# Nanobody mutations against a helix-turn-helix regulator

The target is a helix-turn-helix transcriptional regulator from Bacteroidota.

Target sequence: MKTNACSFNKNPHPSPSASLKAIADTIYVIGGKWRLQIIVAVSERPRRFNELQRLLTGISARVLSNELKELELIGFIVRRVDAQTTPVLINYTLADYSFSLHEVVQAMIRWGLSHQELVKHSKP

Starting nanobody, numbered sequentially along the chain: QVKLEESGGGLVQAGGSLRLSCAASERSNGFYAMAWFRQAPGAEREFVAVIKMLTDRKYYADSVKGRFTISRDNAKVTVYLQMNNLKREDTAVYFCAVQKRWGRYGSPDDYDYWGQGTQVTVSS

A model of the two together, with the target as the first chain:
Amino acid sequence: MKTNACSFNKNPHPSPSASLKAIADTIYVIGGKWRLQIIVAVSERPRRFNELQRLLTGISARVLSNELKELELIGFIVRRVDAQTTPVLINYTLADYSFSLHEVVQAMIRWGLSHQELVKHSKP
Amino acid sequence: QVKLEESGGGLVQAGGSLRLSCAASERSNGFYAMAWFRQAPGAEREFVAVIKMLTDRKYYADSVKGRFTISRDNAKVTVYLQMNNLKREDTAVYFCAVQKRWGRYGSPDDYDYWGQGTQVTVSS
């Protein structure tokens, strides 16, 4: 078995300053308490406003409204009018750009689950 | 226009294993889900497994739970179906399918693009 030069590694390590910039840009776009939770909730199926508010325990209507507007402006979600229903139904769905977050979402889930296990085993 | 190419089918003894692959065209982005269906002679297409493309959440038909695993390549729009402990009842043409817009995961009518299928035959 060959040792290890990381020959499949697509990205050599960026400089420390480039890494800080990239992280800062990422946090600017998808950071905060609610944004990724909203994206994940609508990825399962289209959601109405009050459904999102119930799923995201503790979010105020004002905060949810502001987050949805920002996610729409950034290009992560789409506000859709379903004209096939009576009365007309308004849903939030993912924009295509949100699927670029797949690796980020997976890394956060993996790390979060691992962290939960560590905390459980580090005693009361 | 998304093109889907399945591979990995073939003849295998009962109890054996196969791995199916499905590659989507590079020009297609923003899939909500990719799924496997199968069709035995004289039967309708039946749902086998689905992976949600943002979160990797997976759902399986009851008949294959514990034996089949759906997965994806993080770098490509390729999904896999690992089939273990194969039974004669698993003999079918296996089709890959894509949802570009949200739909019910178990309904063939809710999938927008389909591959040509790959034959899996399980012998005694």
């Amino acid at each position: 078995m060959k040792t290890n030069a990381c020959s499949f590694n697509k990205n050599p390590h960026p400089s420390p300053s480039a890494s800080l910039k990239a992280i800062a840009d990422t946090i600017y776009v998808i950071g905060g308490k609610w944004r990724l939770q909203i994206i994940v909730a609508v990825s399962e199926r289209p959601r109405r406003f009050n459904e999102l508010q119930r799923l995201l325990t503790g979010i105020s209507a004002r905060v949810l409204s502001n987050e949805l507007k920002e996610l729409e402006l950034i290009g992560f979600i789409v506000r859709r009018v379903d004209a096939q229903t009576t009365p007309v139904l308004i849903n939030y769905t993912l924009a295509d750009y949100s699927f670029s977050l797949h690796e980020v979402v997976q890394a956060m889930i993996r790390w979060g689950l691992s962290h939960q296990e560590l905390v459980k085993h580090s005693k009361p | 226009q998304v093109k889907l190419e399945e591979s990995g089918g073939g003849l295998v003894q009962a109890g054996g294993s196969l791995r199916l692959s499905c590659a989507a065209s590079e020009r297609s982005n923003g899939f909500y889900a990719m799924a496997w269906f199968r069709q035995a002679p004289g039967a309708e297409r039946e749902f086998v497994a689905v992976i949600k493309m943002l979160t990797d959440r997976k759902y399986y038909a009851d008949s294959v739970k514990g034996r089949f695993t759906i997965s994806r390549d993080n770098a490509k729009v390729t999904v896999y179906l690992q089939m273990n402990n194969l039974k004669r009842e698993d003999t079918a043409v296996y089709f890959c399918a894509v949802q570009k817009r949200w739909g019910r995961y178990g309904s063939p009518d809710d999938y927008d693009y389909w591959g040509q299928g790959t034959q899996v035959t399980v012998s005694s």

Every structure and change in binding described here is computed, not measured.

## CDR2 and the hydrophobic patch

The first mutant is L54->Y in the binder's CDR2, where leucine rests against target I39, S43, F99, L101 and V105. Predicted affinity falls sharply. The tyrosine cannot be placed reliably, and its large, polar-tipped ring probably fits poorly on this mostly hydrophobic helical surface.

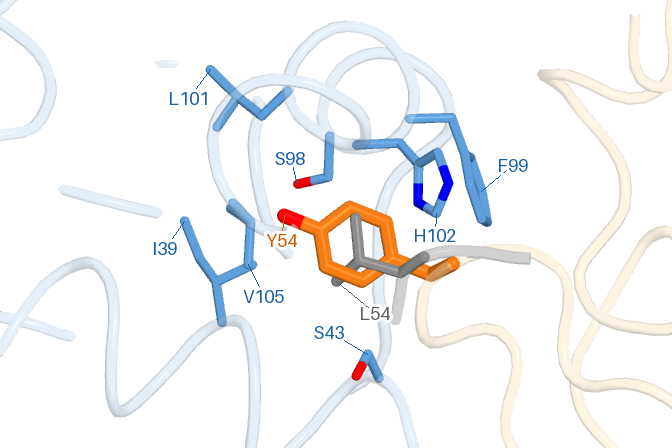
L54->Y near target I39, F99 and V105, with the old side chain gray, the new one orange and target residues blue. Dashes in these pictures mark polar contacts in a single prediction; the discussion ignores those that don't recur across predictions.

L54->I puts an isomer of leucine against the same patch. Computed binding again goes far down, leaving the pose uncertain. Size and hydrophobicity hardly change, so shape seems to matter: isoleucine branches closer to the backbone.

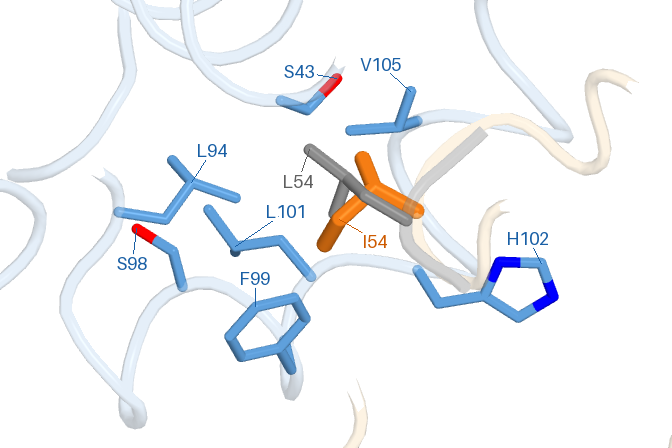
L54->I with target S43, F99, L101 and V105.

## CDR1 and CDR2 around target L94 and E44

Y32->T/R57->Y alters two binder loops. Y32 in CDR1 hydrogen-bonds to the backbone of target L94 and leans on F99, while R57 in CDR2 only grazes target E44. The mutant is expected to be a weaker binder. No dependable pose emerges, and either mutation could be responsible.

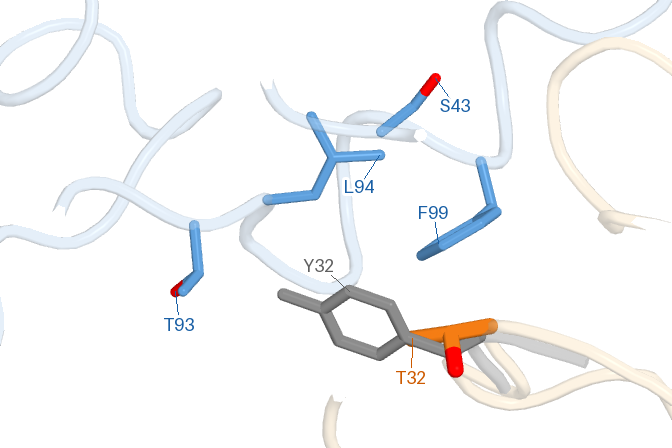
Y32->T with target S43, T93, L94 and F99.

Y59->V replaces a CDR2 tyrosine that hydrogen-bonds to target E44. Predicted affinity stays about level. Valine makes no lasting contact with the target, which suggests that this hydrogen bond contributes little. The parent sequence keeps Y59.

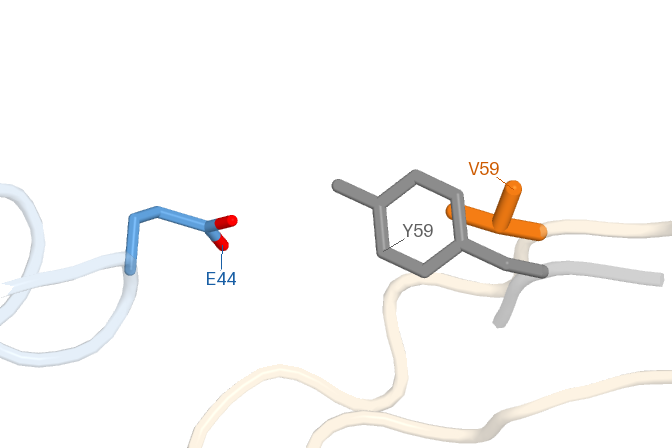
Y59->V with target E44.

F31->E/Y32->W changes neighbors in CDR1, where F31 brushes target F99 and Y32 contacts target L94 and F99. Computed binding drops steeply. Neither new residue has a trustworthy placement, and this mutant alone cannot separate the effect of the added charge from that of the larger ring.

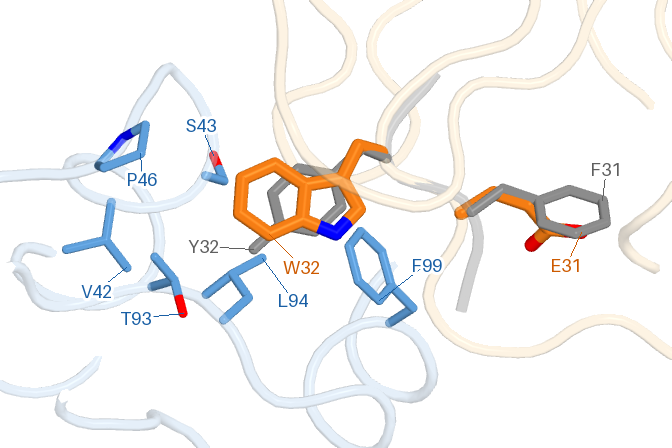
F31->E/Y32->W laid onto the parent's pose, with target S43, L94 and F99.

L54->P puts proline in place of the leucine that spans the target's hydrophobic patch. The result is expected to be a much weaker binder. Its contacts are unresolved, but proline has less reach and restricts the backbone, so it may both uncover the patch and distort CDR2.

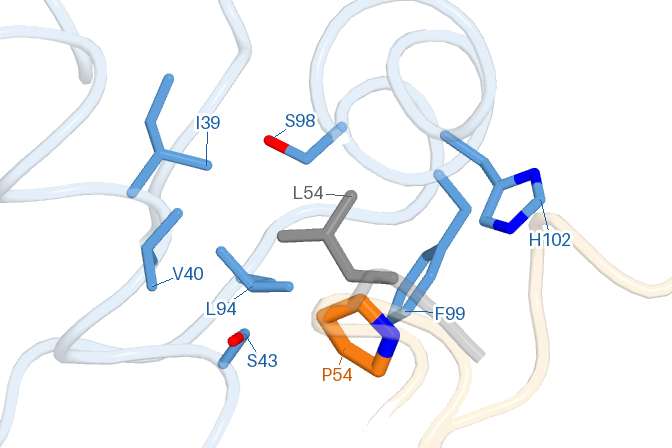
L54->P laid onto the parent's pose, with target I39, S43 and F99.

R57->G removes the binder side chain that lightly touches target E44. Predicted affinity falls, and the pose becomes unreliable. So faint a contact does not explain the loss. Since both mutants lacking R57 fare worse, the arginine may support the shape of CDR2 or offer a favorable charge near E44.

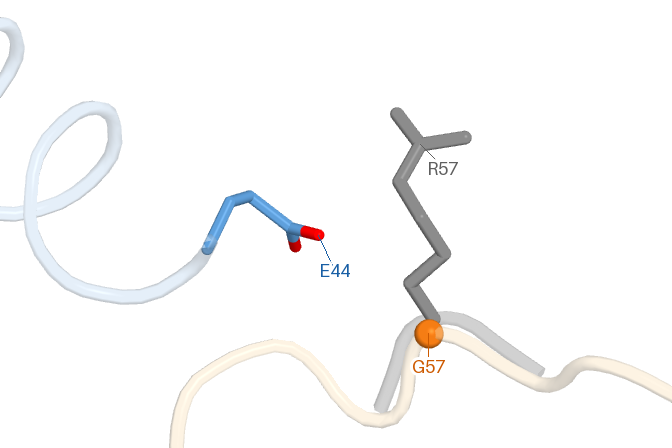
R57->G with target E44.

## CDR1 and CDR2 along the helix bearing F99 and H102

Y32->N/D56->S replaces the tyrosine at target L94 and F99, together with a CDR2 aspartate that hydrogen-bonds to target H102 and lies against H102 and Q106. Computed binding is essentially unchanged. Binder N32 just reaches target S43, and S56 hydrogen-bonds to target Q106. New hydrogen bonds also join binder K52 to the backbone of target S43, and the backbones of binder M53 and L54 to target H102. These may offset the lost contacts. Neither mutation is kept.

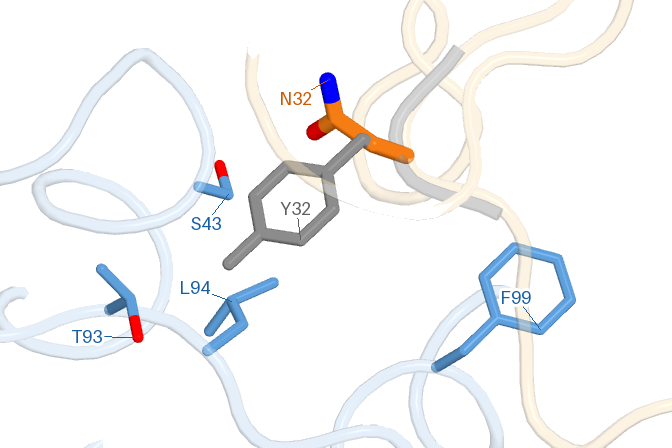
Y32->N with target S43, T93, L94 and F99.

M53->I changes a CDR2 residue in marginal contact with target F99 and H102. Computed binding goes down. There is no reliable pose to interpret, though a side chain branched near the backbone might strain the loop beside binder L54.

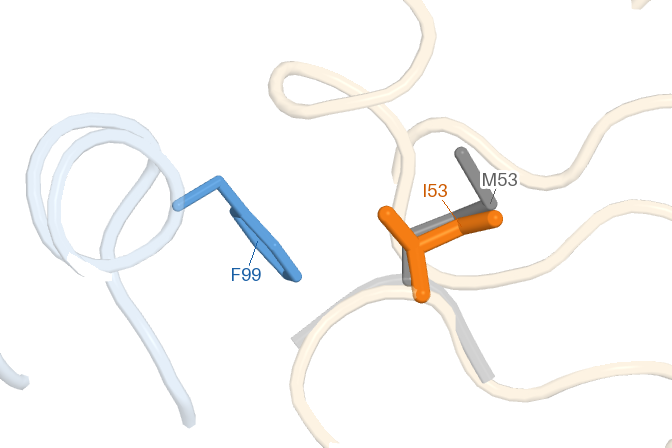
M53->I with target F99.

F31->L swaps the binder ring that skims target F99 for an aliphatic side chain. Predicted affinity holds steady. Leucine touches F99 just as lightly, so an aromatic ring appears unnecessary here. The parent sequence retains F31.

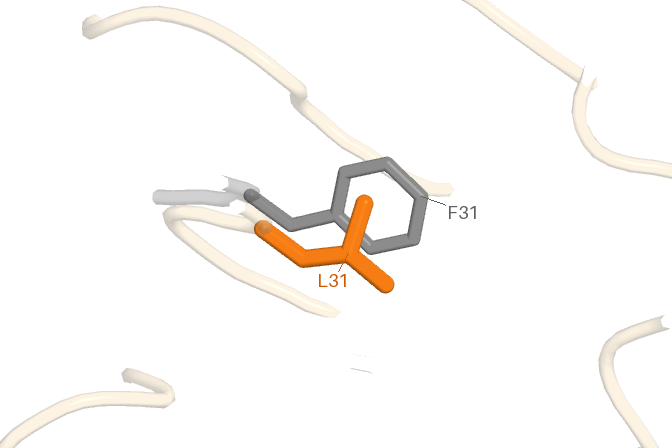
F31->L, with no target residue close enough to be drawn.

In G30->A/Y32->N, the CDR1 glycine starts in faint contact with target D96 and F99, and the tyrosine sits at target L94 and F99. The mutant is expected to bind about as well as the parent sequence and is not carried forward. Binder A30 settles against target D96, while N32 only grazes target S43 and F99. Binder K52 gains a hydrogen bond to the backbone of target S43, and the M53 backbone gains one to target H102. However, L54 loses its packing with target I39, and D56 with target H102. Gains and losses plausibly cancel.

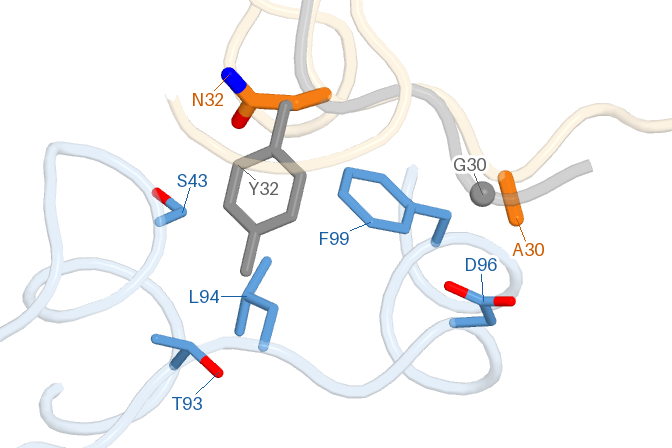
G30->A/Y32->N with target S43, L94, D96 and F99.

F31->V/L54->F changes both the binder residue at the edge of target F99 and the leucine on the hydrophobic patch. Predicted affinity falls a long way, and no clear binding arrangement remains. The mutations are not separated, but F54 is the likelier cause, given the large losses with every other replacement of L54.

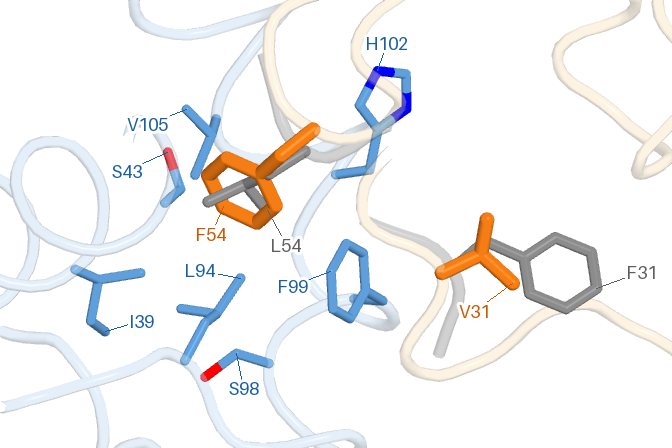
F31->V/L54->F with target I39, S43, F99 and V105.

Y32->W, now alone, replaces the tyrosine that hydrogen-bonds to the target's L94 backbone and rests on F99. Computed binding goes up, and this mutant becomes the parent sequence. Tryptophan gives up the hydrogen bond but lies against target S43, L94 and F99, so its broader ring probably more than repays the loss. The result also points to F31->E as the trouble in the earlier pairing, perhaps because it brings a negative charge near target F99 and D96.

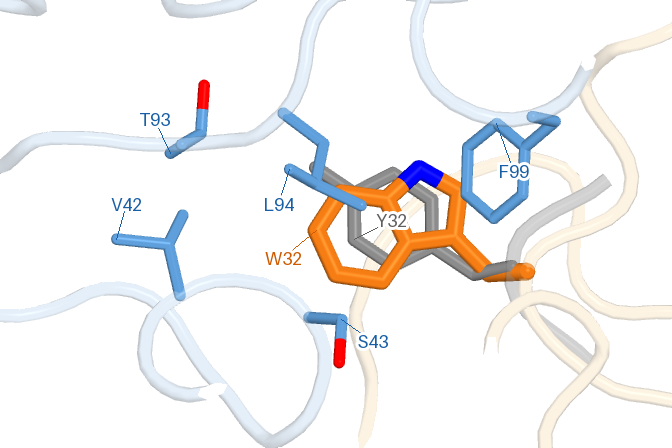
Y32->W with target V42, S43, T93, L94 and F99.

On this W32 parent, M53->G strips the side chain from a binder residue that scarcely meets target F99 and H102. Predicted affinity rises, and G53 joins the parent sequence. Glycine keeps the same faint contacts, while neighboring K52 picks up packing against target E44. With isoleucine unfavorable here, a reasonable inference is that less bulk or more backbone freedom helps CDR2 settle.

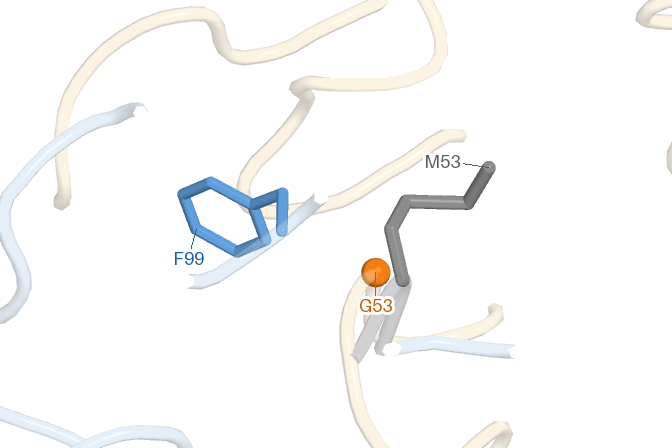
M53->G with target F99.

G53->S/T55->Y alters both neighbors of binder L54. G53 lightly touches target F99 and H102, while T55 sits against target V40 and hydrogen-bonds through its backbone to target Q106. A far weaker binder is expected, so the parent sequence stands. The new contacts cannot be assigned. Tyrosine may crowd the target's helices, serine may remove useful flexibility, or both.

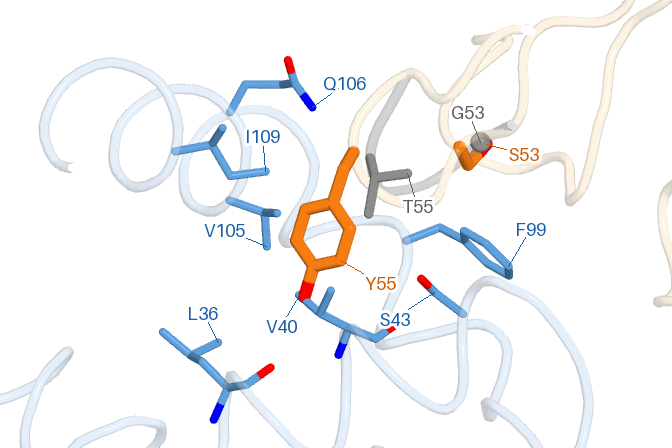
G53->S/T55->Y laid onto the parent's pose, with target V40, F99, Q106 and I109.

## CDR3 and the loop at target R45

R104->E/G106->D changes two binder CDR3 residues that have no persistent contact with the target. Computed binding goes up, and both mutations are kept. Binder E104 only brushes target R45, and D106 makes no stable contact, so direct contacts explain little. A more negative CDR3 may suit the positive charge of R45, but neither mutation can be credited alone.

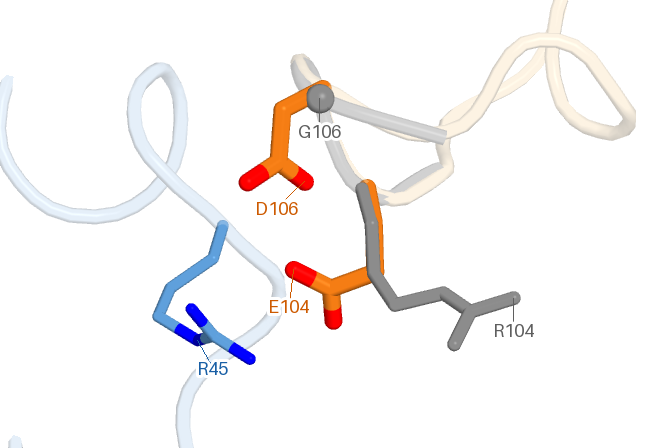
R104->E/G106->D with target R45.

## The whole interface

The best design carries Y32->W/M53->G/R104->E/G106->D. Its predicted affinity is far above that of the starting nanobody, and its interface is modelled with confidence.

Final sequence: QVKLEESGGGLVQAGGSLRLSCAASERSNGFWAMAWFRQAPGAEREFVAVIKGLTDRKYYADSVKGRFTISRDNAKVTVYLQMNNLKREDTAVYFCAVQKRWGEYDSPDDYDYWGQGTQVTVSS

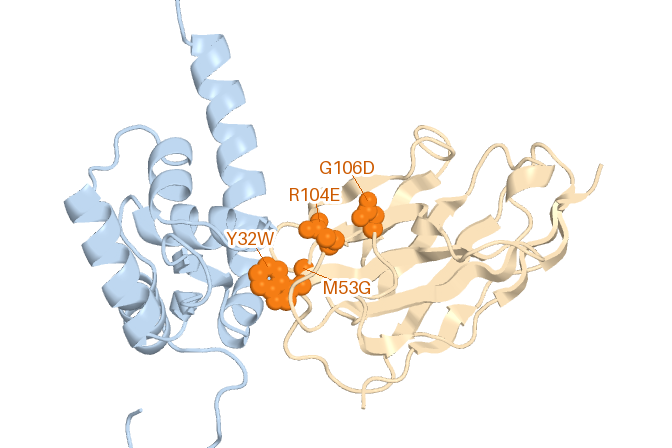
The final complex, with the target pale blue, the binder pale orange and side chains that differ from the start as orange spheres.

The predictions favor a binder built around two hydrophobic contacts: leucine at 54 against target I39, S43, F99, L101 and V105, and tryptophan at 32 against target S43, L94 and F99. They also favor glycine at 53 and the acidic pair E104 and D106 in CDR3.

A largely polar rim surrounds this core. Binder K52 and Y59 hydrogen-bond to target E44, binder D56 and framework R72 to target H102, and the backbones of binder L54 and T55 to target Q106. Framework N74 also rests on target H102, and binder W102 covers target R45 and P46. The predictions allow some freedom at the edges, tolerating valine at 59 and leucine at 31.

They argue most strongly against replacing binder L54, even with isoleucine. Also best avoided are isoleucine at 53, the loss of R57, serine at 53 combined with tyrosine at 55, and probably a negative charge at 31.